A binder for the uridine kinase of Pseudoalteromonas faced a site where aromatic and aliphatic side chains lay among lysines, aspartates and asparagines. Covering nonpolar surface generally favors association, but polar groups stripped of water need new partners, so the problem was to satisfy both kinds of chemistry with one small fold.

The target sequence was: MLKTQVIAISGASGCGKTSLIKAVSDKLNCPYLLFDEYTNAHTYPKDMKMWLKAGVDLNEIKTPAFIKALEELTLSCSAPYIFVEEPFGRCRAEISKYIDYVILLDVPLEVCLSRVITRNINTPHIDSRNAISKYLCAYDNYLSAIYANVVEQVCHTCDLTVTGVLPLSKTVDLVERWLVRQRISQS

The starting design, a 67-residue minibinder with three helices, was: MSERIKEFIKEMKEFWESLEDANMEEFMEALEELLEKYADEDPDELEEAAEELEEEFYEKYIKLYFS

This is the structural model for those sequences.
């Protein structure tokens, strides 16, 4: 029986992590976990300007329920892969020991921004205008710099970088072929 | 829920609507200040309301940053 490998899909908000994970997991019939289903008011540093000034220490991001869910899934899973949406690659010490491969979606930040705005502009149960306005202000003041810093940190330790904007089906094929190559090279 | 607790909640929501960016530190500072203003209310009820406001602010604004 092949050992289950944990594949992290990483990148900035709006780069297409969730779409890729759902598509590749469905195609390969493998389970997945989504980072944003395990976050709360205590996940991120409260002072993001100070966090940026201090160098964006990714170990300050806390997701204990995510770690527990991943740990439990690795113990019970018989599929060849578990896909995880982990925006920060293996840079967080609490998760790094569980991750076998990191795939970075290196999409231009302006495209990511456009995608974030587009998917949130029509959210019916939220005051979209107010939330988007505050997001764009934060983006100008510190989020764009934080995103660039995160991508740079992840890039240093990732195993595959998918650069640019590709159709989802092409990205799925690329990742699947890459994963097959990794298994062949390890045998 | 008491009318005073509802007033506390309304006041916090009016404050966070006014913020230029969604800043958890500024939210927490205002929350602490307002908790002192309402300190004569039931402490358990006030604490529960404060925790719910914290999560609502996070879900509404901060979660968008890394989704």
């Amino acid at each position: 029986m092949l050992k289950t490998q944990v594949i992290a899909i990483s990148g900035a908000s709006g780069c297409g992590k969730t779409s890729l994970i759902k598509a590749v997991s469905d195609k390969l019939n493998c389970p997945y976990l989504l980072f944003d289903e395990y976050t709360n008011a205590h996940t991120y540093p409260k002072d993001m300007k100070m966090w940026l000034k201090a160098g964006v220490d990714l170990n300050e991001i806390k997701t204990p329920a995510f770690i527990k869910a991943l740990e439990e899934l690795t113990l019970s899973c018989s599929a060849p892969y578990i896909f995880v949406e982990e925006p920060f690659g293996r840079c967080r010490a609490e998760i790094s020991k569980y991750i076998d491969y990191v795939i970075l979606l290196d999409v231009p930040l302006e495209v990511c921004l456009s995608r974030v705005i587009t998917r949130n502009i029509n959210t019916p149960h939220i005051d979209s205008r107010n939330a988007i306005s505050k997001y764009l202000c934060a983006y100008d003041n510190y989020l764009s710099a934080i995103y660039a810093n995160v991508v740079e940190q992840v890039c240093h330790t990732c195993d595959l970088t998918v650069t640019g904007v590709l159709p989802l089906s092409k990205t799925v094929d690329l990742v699947e072929r890459w994963l097959v190559r990794q298994r062949i090279s390890q045998s | 829920m008491s009318e005073r607790i509802k007033e506390f909640i309304k006041e916090m929501k009016e404050f966070w609507e006014s913020l230029e960016d969604a800043n958890m530190e500024e939210f927490m500072e205002a929350l602490e200040e307002l908790l002192e203003k309402y300190a004569d209310e039931d402490p358990d009820e006030l604490e529960e309301a404060a925790e719910e406001l914290e999560e609502e602010f996070y879900e509404k604004y901060i979660k968008l940053y890394f989704s």

All structures and binding outcomes here came from computation, not from experiment. Each candidate was built on the best design so far, called the baseline, and compared with it.

Following W16M, E20P, Y58H and Y65F, the target was predicted to be bound better than by the starting design. In the binder's third helix, Phe65 kept the tyrosine's contacts with target Met48, Tyr135, Ala138 and Leu143, suggesting that this largely nonpolar patch had no need of a hydroxyl. Binder His58 preserved a hydrogen bond to target Thr39 and added one to the backbone of Asn40. Met16 retained a backbone hydrogen bond to target Lys134, while Pro20 only grazed Cys137, against which the glutamate had rested. No change could be credited alone, and all four entered the baseline.

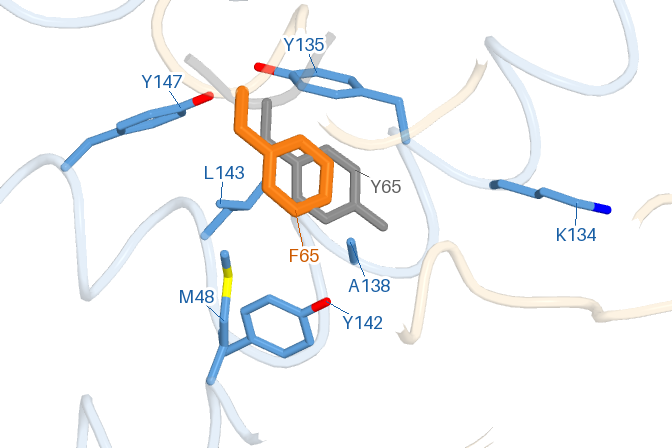
The Y65F change, with the old side chain in gray, the new one in orange and target residues including Met48, Tyr135 and Leu143 in blue. Throughout, dashed lines are the polar contacts of just the one model drawn; only those that persist from model to model count as bonds in the text.

Computed for E17K, E55K, E59D and F66R was far weaker binding, with no reliable placement on the target. In the baseline, binder Phe66 lay against target Tyr44, Trp51, Phe88, Ile146 and Tyr147. A charged arginine would probably suit this aromatic pocket poorly, although the charge reversals at binder positions 17 and 55 may also have contributed. The changes were discarded.

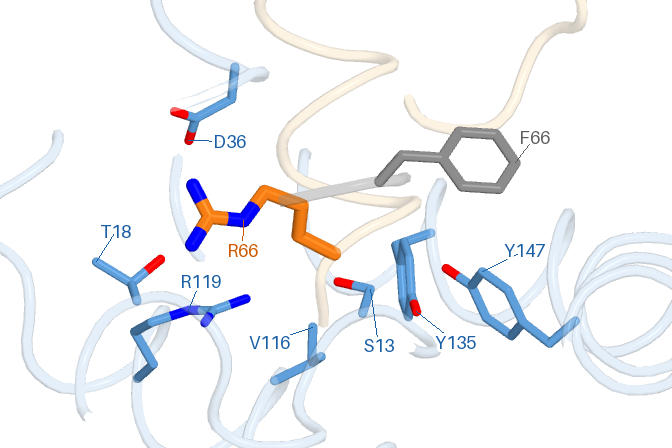
F66R laid onto the baseline's pose, with target Asp36, Arg119, Tyr135 and Tyr147.

The binder received F65M and F66P, and the predicted outcome for binding was a steep decline. No dependable complex emerged, so the baseline stood. The two phenylalanines had covered neighboring nonpolar patches, around target Leu143 and Phe88. Flexible methionine and small, backbone-restricting proline presumably could not replace those broad rings.

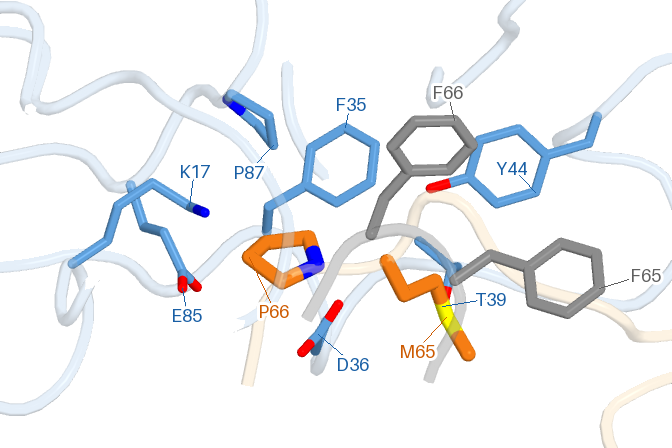
F66P and F65M, shown with target Phe35, Asp36, Tyr44 and Pro87.

With M24Q and E25K in the second helix, the target was expected to be bound about as well as by the baseline. Binder Glu25 had sat near the like charge of target Asp47, and lysine turned that pairing into a salt bridge. Gln24 kept the methionine's contact with target Lys46 but lost Ala41. The effects may have cancelled, or the bridge may have been worth little in competition with water. Neither change was kept.

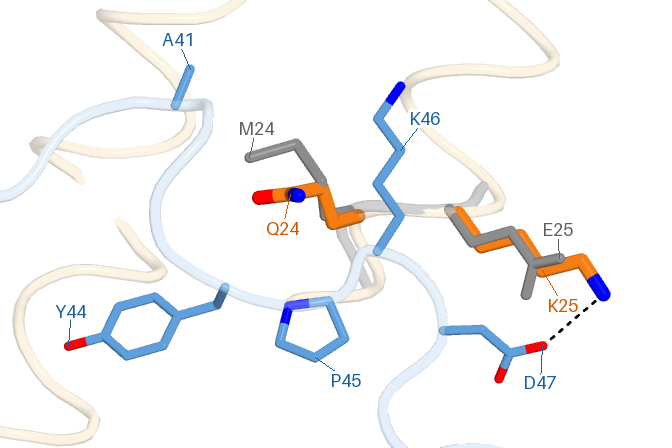
E25K and M24Q, shown with target Ala41, Lys46 and Asp47.

Calculation for L19K and E54D gave much weaker binding, and the pair was dropped. Binder Leu19, in the loop after the first helix, had hydrogen-bonded through its backbone to target Lys134, while Glu54 only brushed Ala41 and His42. These contacts did not explain so large a loss, and the candidate's position on the target was uncertain.

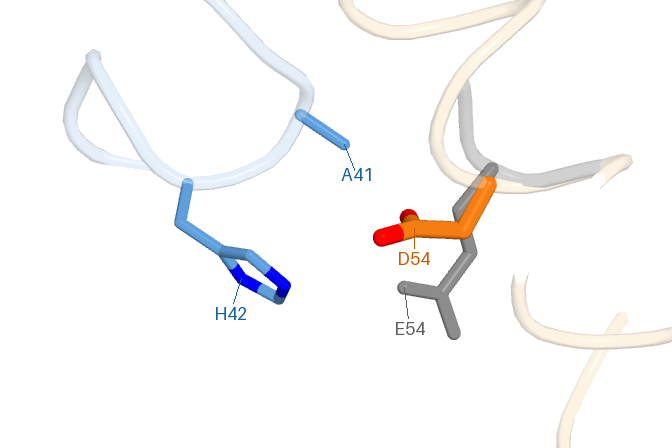
E54D superimposed on the baseline's pose, beside target Ala41 and His42.

The changes E25I, K60R, F66Y and S67N were made together, and modelled binding fell sharply, leaving no trustworthy arrangement of the two proteins. At the binder's tail, Phe66 had occupied the aromatic pocket and Ser67 had fitted against target Ser13 and Asp36. An added hydroxyl and a larger terminal residue may have crowded this region, although the changes facing target Asp47 and Asp127, at binder positions 25 and 60, could also have mattered. None was retained.

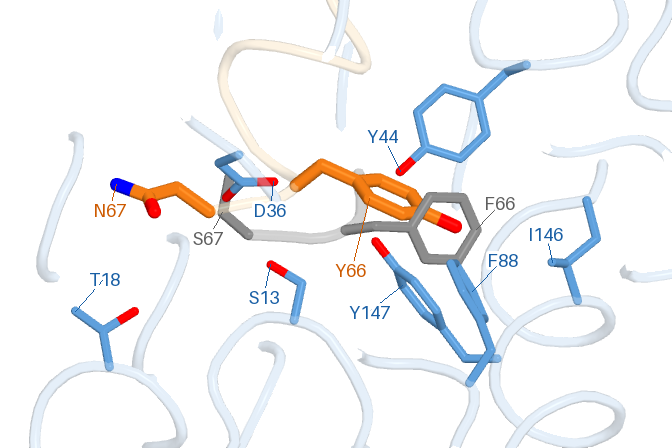
F66Y and S67N, with target Ser13, Asp36, Tyr44, Phe88 and Tyr147.

After E55Q and K60E, the target was predicted to be bound less well than by the baseline, which stayed in place. Binder Lys60 had formed a salt bridge with target Asp127, an interaction that glutamate could not supply. Gln55 lost the hydrogen bond from Glu55 to the backbone of target Ala41 and made only glancing contact there. Either loss could have loosened the third helix's hold.

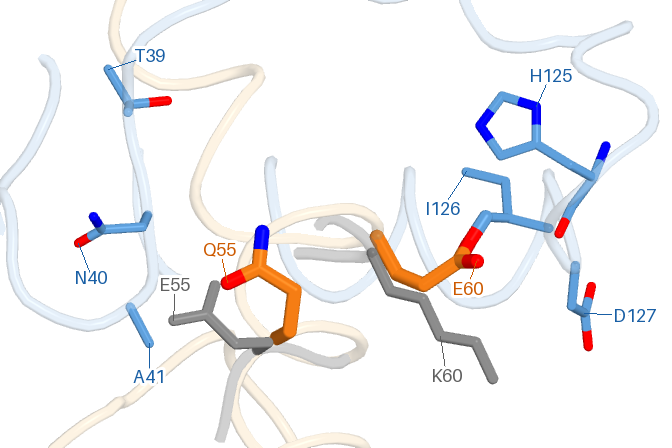
E55Q and K60E, with target Asn40, Ala41, His125 and Asp127.

Computed for D21E and L64M was tighter binding. In the binder's loop, Glu21 kept the aspartate's hydrogen bond to target Asn141 and gained a salt bridge with Lys49, plausibly because an extra methylene carried the charge farther. Binder Met64, unbranched and more flexible than leucine, stayed against target Tyr135 and also reached Asn120. Binder Ala22 and Ser67 gained backbone hydrogen bonds to target Lys134 and Arg119, respectively. Both changes joined the baseline.

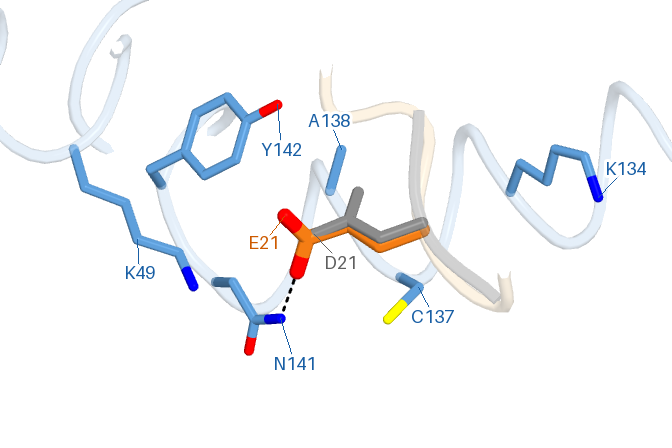
D21E, with target Lys49, Cys137, Ala138 and Asn141.

The binder was altered by N23L and Y61K. The predicted result was a large decline, without a credible bound structure, and both were rejected. Binder Asn23 had scarcely met target Tyr142, whereas Tyr61 had hydrogen-bonded to Asn130 and lain against Ala131 and Lys134. Y61K was thus the likelier cause, since it removed a ring and would put a positive charge near a target lysine.

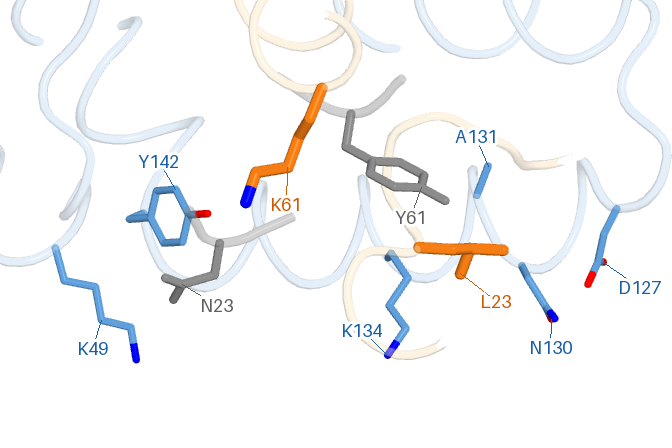
Y61K and N23L, with target Asn130, Ala131, Lys134 and Tyr142.

Following E54M and M64D, the target was expected to be held about as firmly as before. Binder Asp64 exchanged the methionine's packing for a salt bridge with target Arg119 and a hydrogen bond to Asn120, while Met54 remained peripheral. Elsewhere, binder Glu51 engaged target His42, but Tyr61 and Lys63 lost their hydrogen bonds to target Asn130 and Asp36. Gains and losses apparently balanced, and the baseline was unchanged.

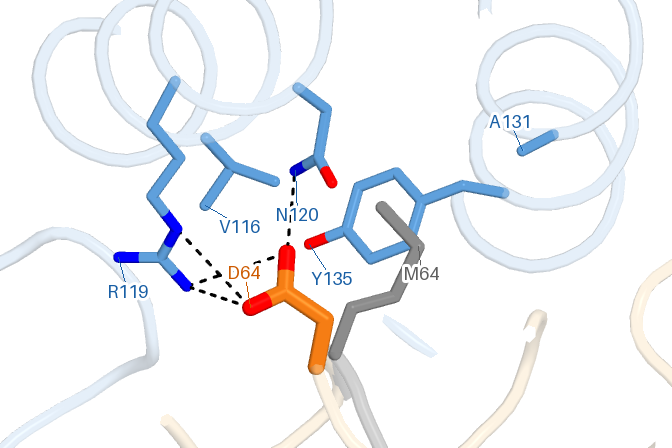
M64D, with target Arg119, Asn120 and Tyr135.

For E17K and E21F, computation indicated far weaker binding. Binder Phe21 still lay against target Cys137 and Ala138, but could form neither the salt bridge with Lys49 nor the hydrogen bond to Asn141, and neighboring Ala22 lost its hold on target Lys134. Binder Lys17 kept its backbone hydrogen bonds. The contacts therefore pointed to position 21, though a penalty for positive charge at 17 remained possible. The candidate was set aside.

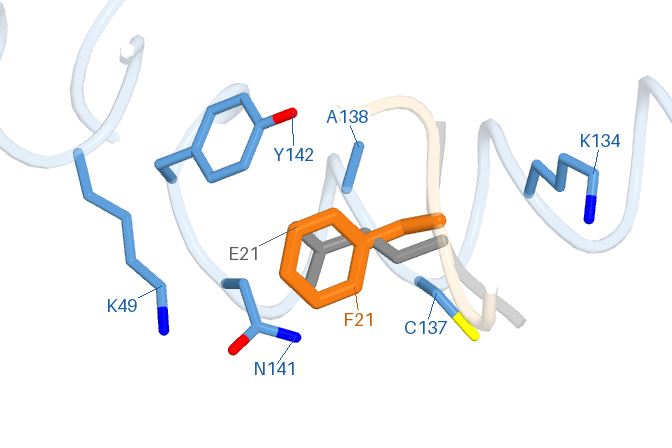
E21F, with target Lys49, Lys134, Cys137, Asn141 and Tyr142.

When F65L and F66K were introduced, the outcome for predicted binding was a severe decline, and no bound position could be assigned with confidence. Leucine offered less surface than phenylalanine to target Met48 and Tyr135, and lysine brought a charge where a ring had met Tyr44, Phe88 and Tyr147. Lost nonpolar packing was again a reasonable explanation, and both phenylalanines stayed.

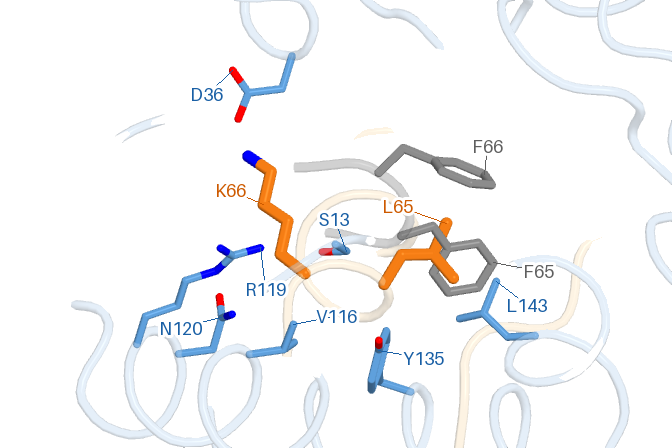
F66K and F65L laid onto the baseline's pose, with target Asp36, Arg119, Tyr135 and Leu143.

With E17I and E25F, the target was predicted to be bound better than by the baseline. Binder Phe25 kept the backbone hydrogen bond to target Lys46 and rested against Asp47 without the glutamate's like charge. Ile17 preserved the backbone hydrogen bonds to target Asn130 and Lys134. Relief of repulsion may have helped, but the earlier candidate with Lys25 had removed it without a net gain, so nonpolar surface at either position may also have counted. Both changes were carried forward.

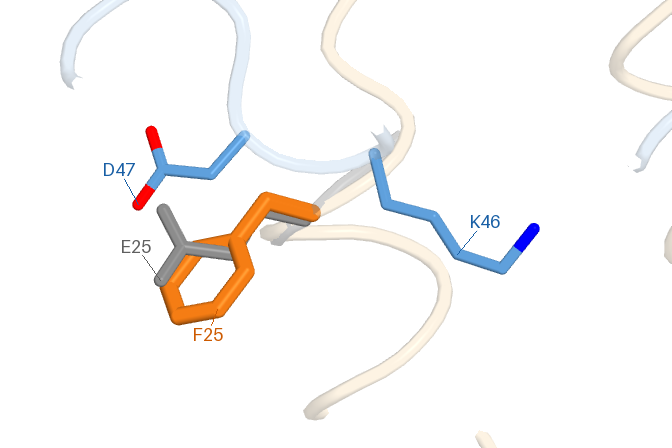
E25F, beside target Lys46 and Asp47.

Modelling of Y61H and F65L gave much weaker binding and no well-defined complex, so neither was adopted. Both shortened side chains that had met the target between Asn130 and Leu143. Histidine may have fallen short of the tyrosine's hydrogen bond to Asn130, and leucine may have underfilled the patch formed by target Met48, Tyr135, Tyr142 and Leu143.

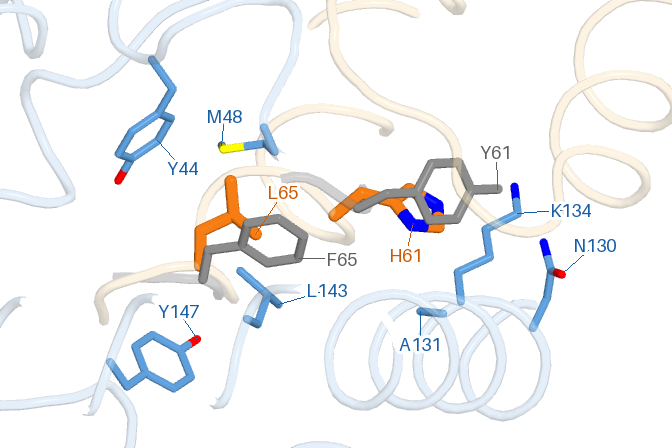
F65L and Y61H, with target Met48, Asn130, Lys134 and Leu143.

The changes A22E and K60R were made, and predicted binding dropped steeply. Binder Arg60 touched target Ile126, just as Lys60 did in this baseline. Glu22 gained a hydrogen bond to the backbone of target Tyr135 but lost the alanine's backbone pairing with Lys134, while adjacent Glu21 lost its packing against target Ala138, Asn141 and Tyr142. The larger side chain had probably displaced the binder's loop, and the changes were not kept.

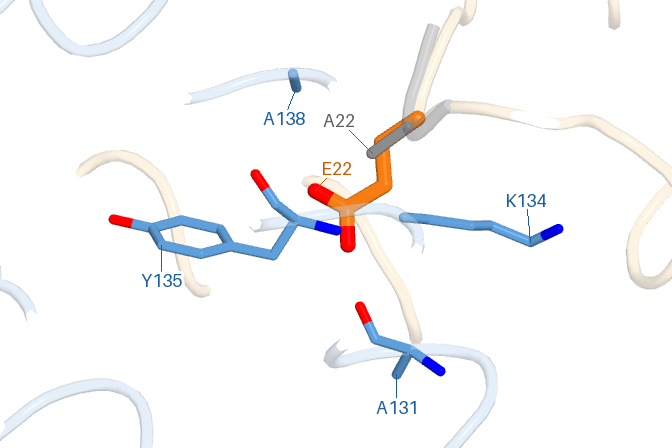
A22E, with target Ala131, Lys134, Tyr135 and Ala138.

The best design overall therefore carried W16M, E17I, E20P, D21E, E25F, Y58H, L64M and Y65F. It was predicted to bind far better than the starting design, through a confidently modelled interface.

Its sequence was: MSERIKEFIKEMKEFMISLPEANMFEFMEALEELLEKYADEDPDELEEAAEELEEEFHEKYIKMFFS

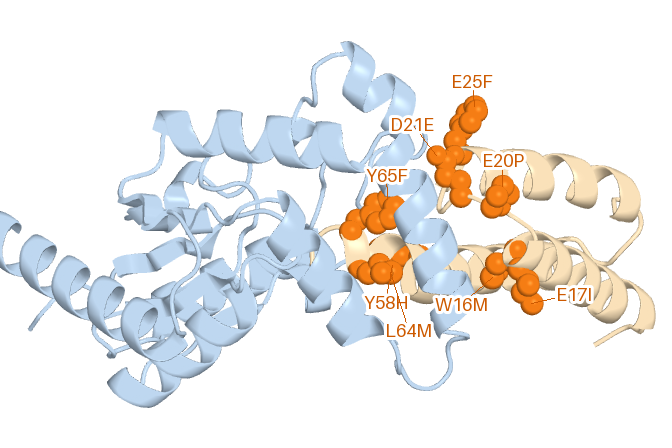
The whole final complex, with the target in pale blue, the binder in pale orange and side chains that differ from the start as orange spheres.

Taken together, the predictions favored a binder anchored by aromatic residues near its C terminus: Tyr61 against target Asn130 and Lys134, Phe65 against Met48, Tyr135 and Leu143, and Phe66 against Tyr44, Phe88 and Tyr147. Every candidate that replaced one of these fared far worse, although each also carried other changes. Along the same helix, the favored design used Glu55 and His58 to hydrogen-bond with the target's loop from Thr39 to Ala41. Position 64 was more permissive, accommodating methionine or, alongside E54M, aspartate.

In the binder's first loop, the predictions favored a glutamate at 21 to reach target Lys49 and Asn141, and a small residue at 22 that let the backbone approach Lys134. Positions 17 and 25 hydrogen-bonded through their backbones and accepted nonpolar side chains. The changes to avoid, on this computed evidence, were charged or smaller residues at the aromatic anchors, added bulk at the tail or at position 22, and loss of the carboxylate at 21, along with the pairs E55Q and K60E, and L19K and E54D.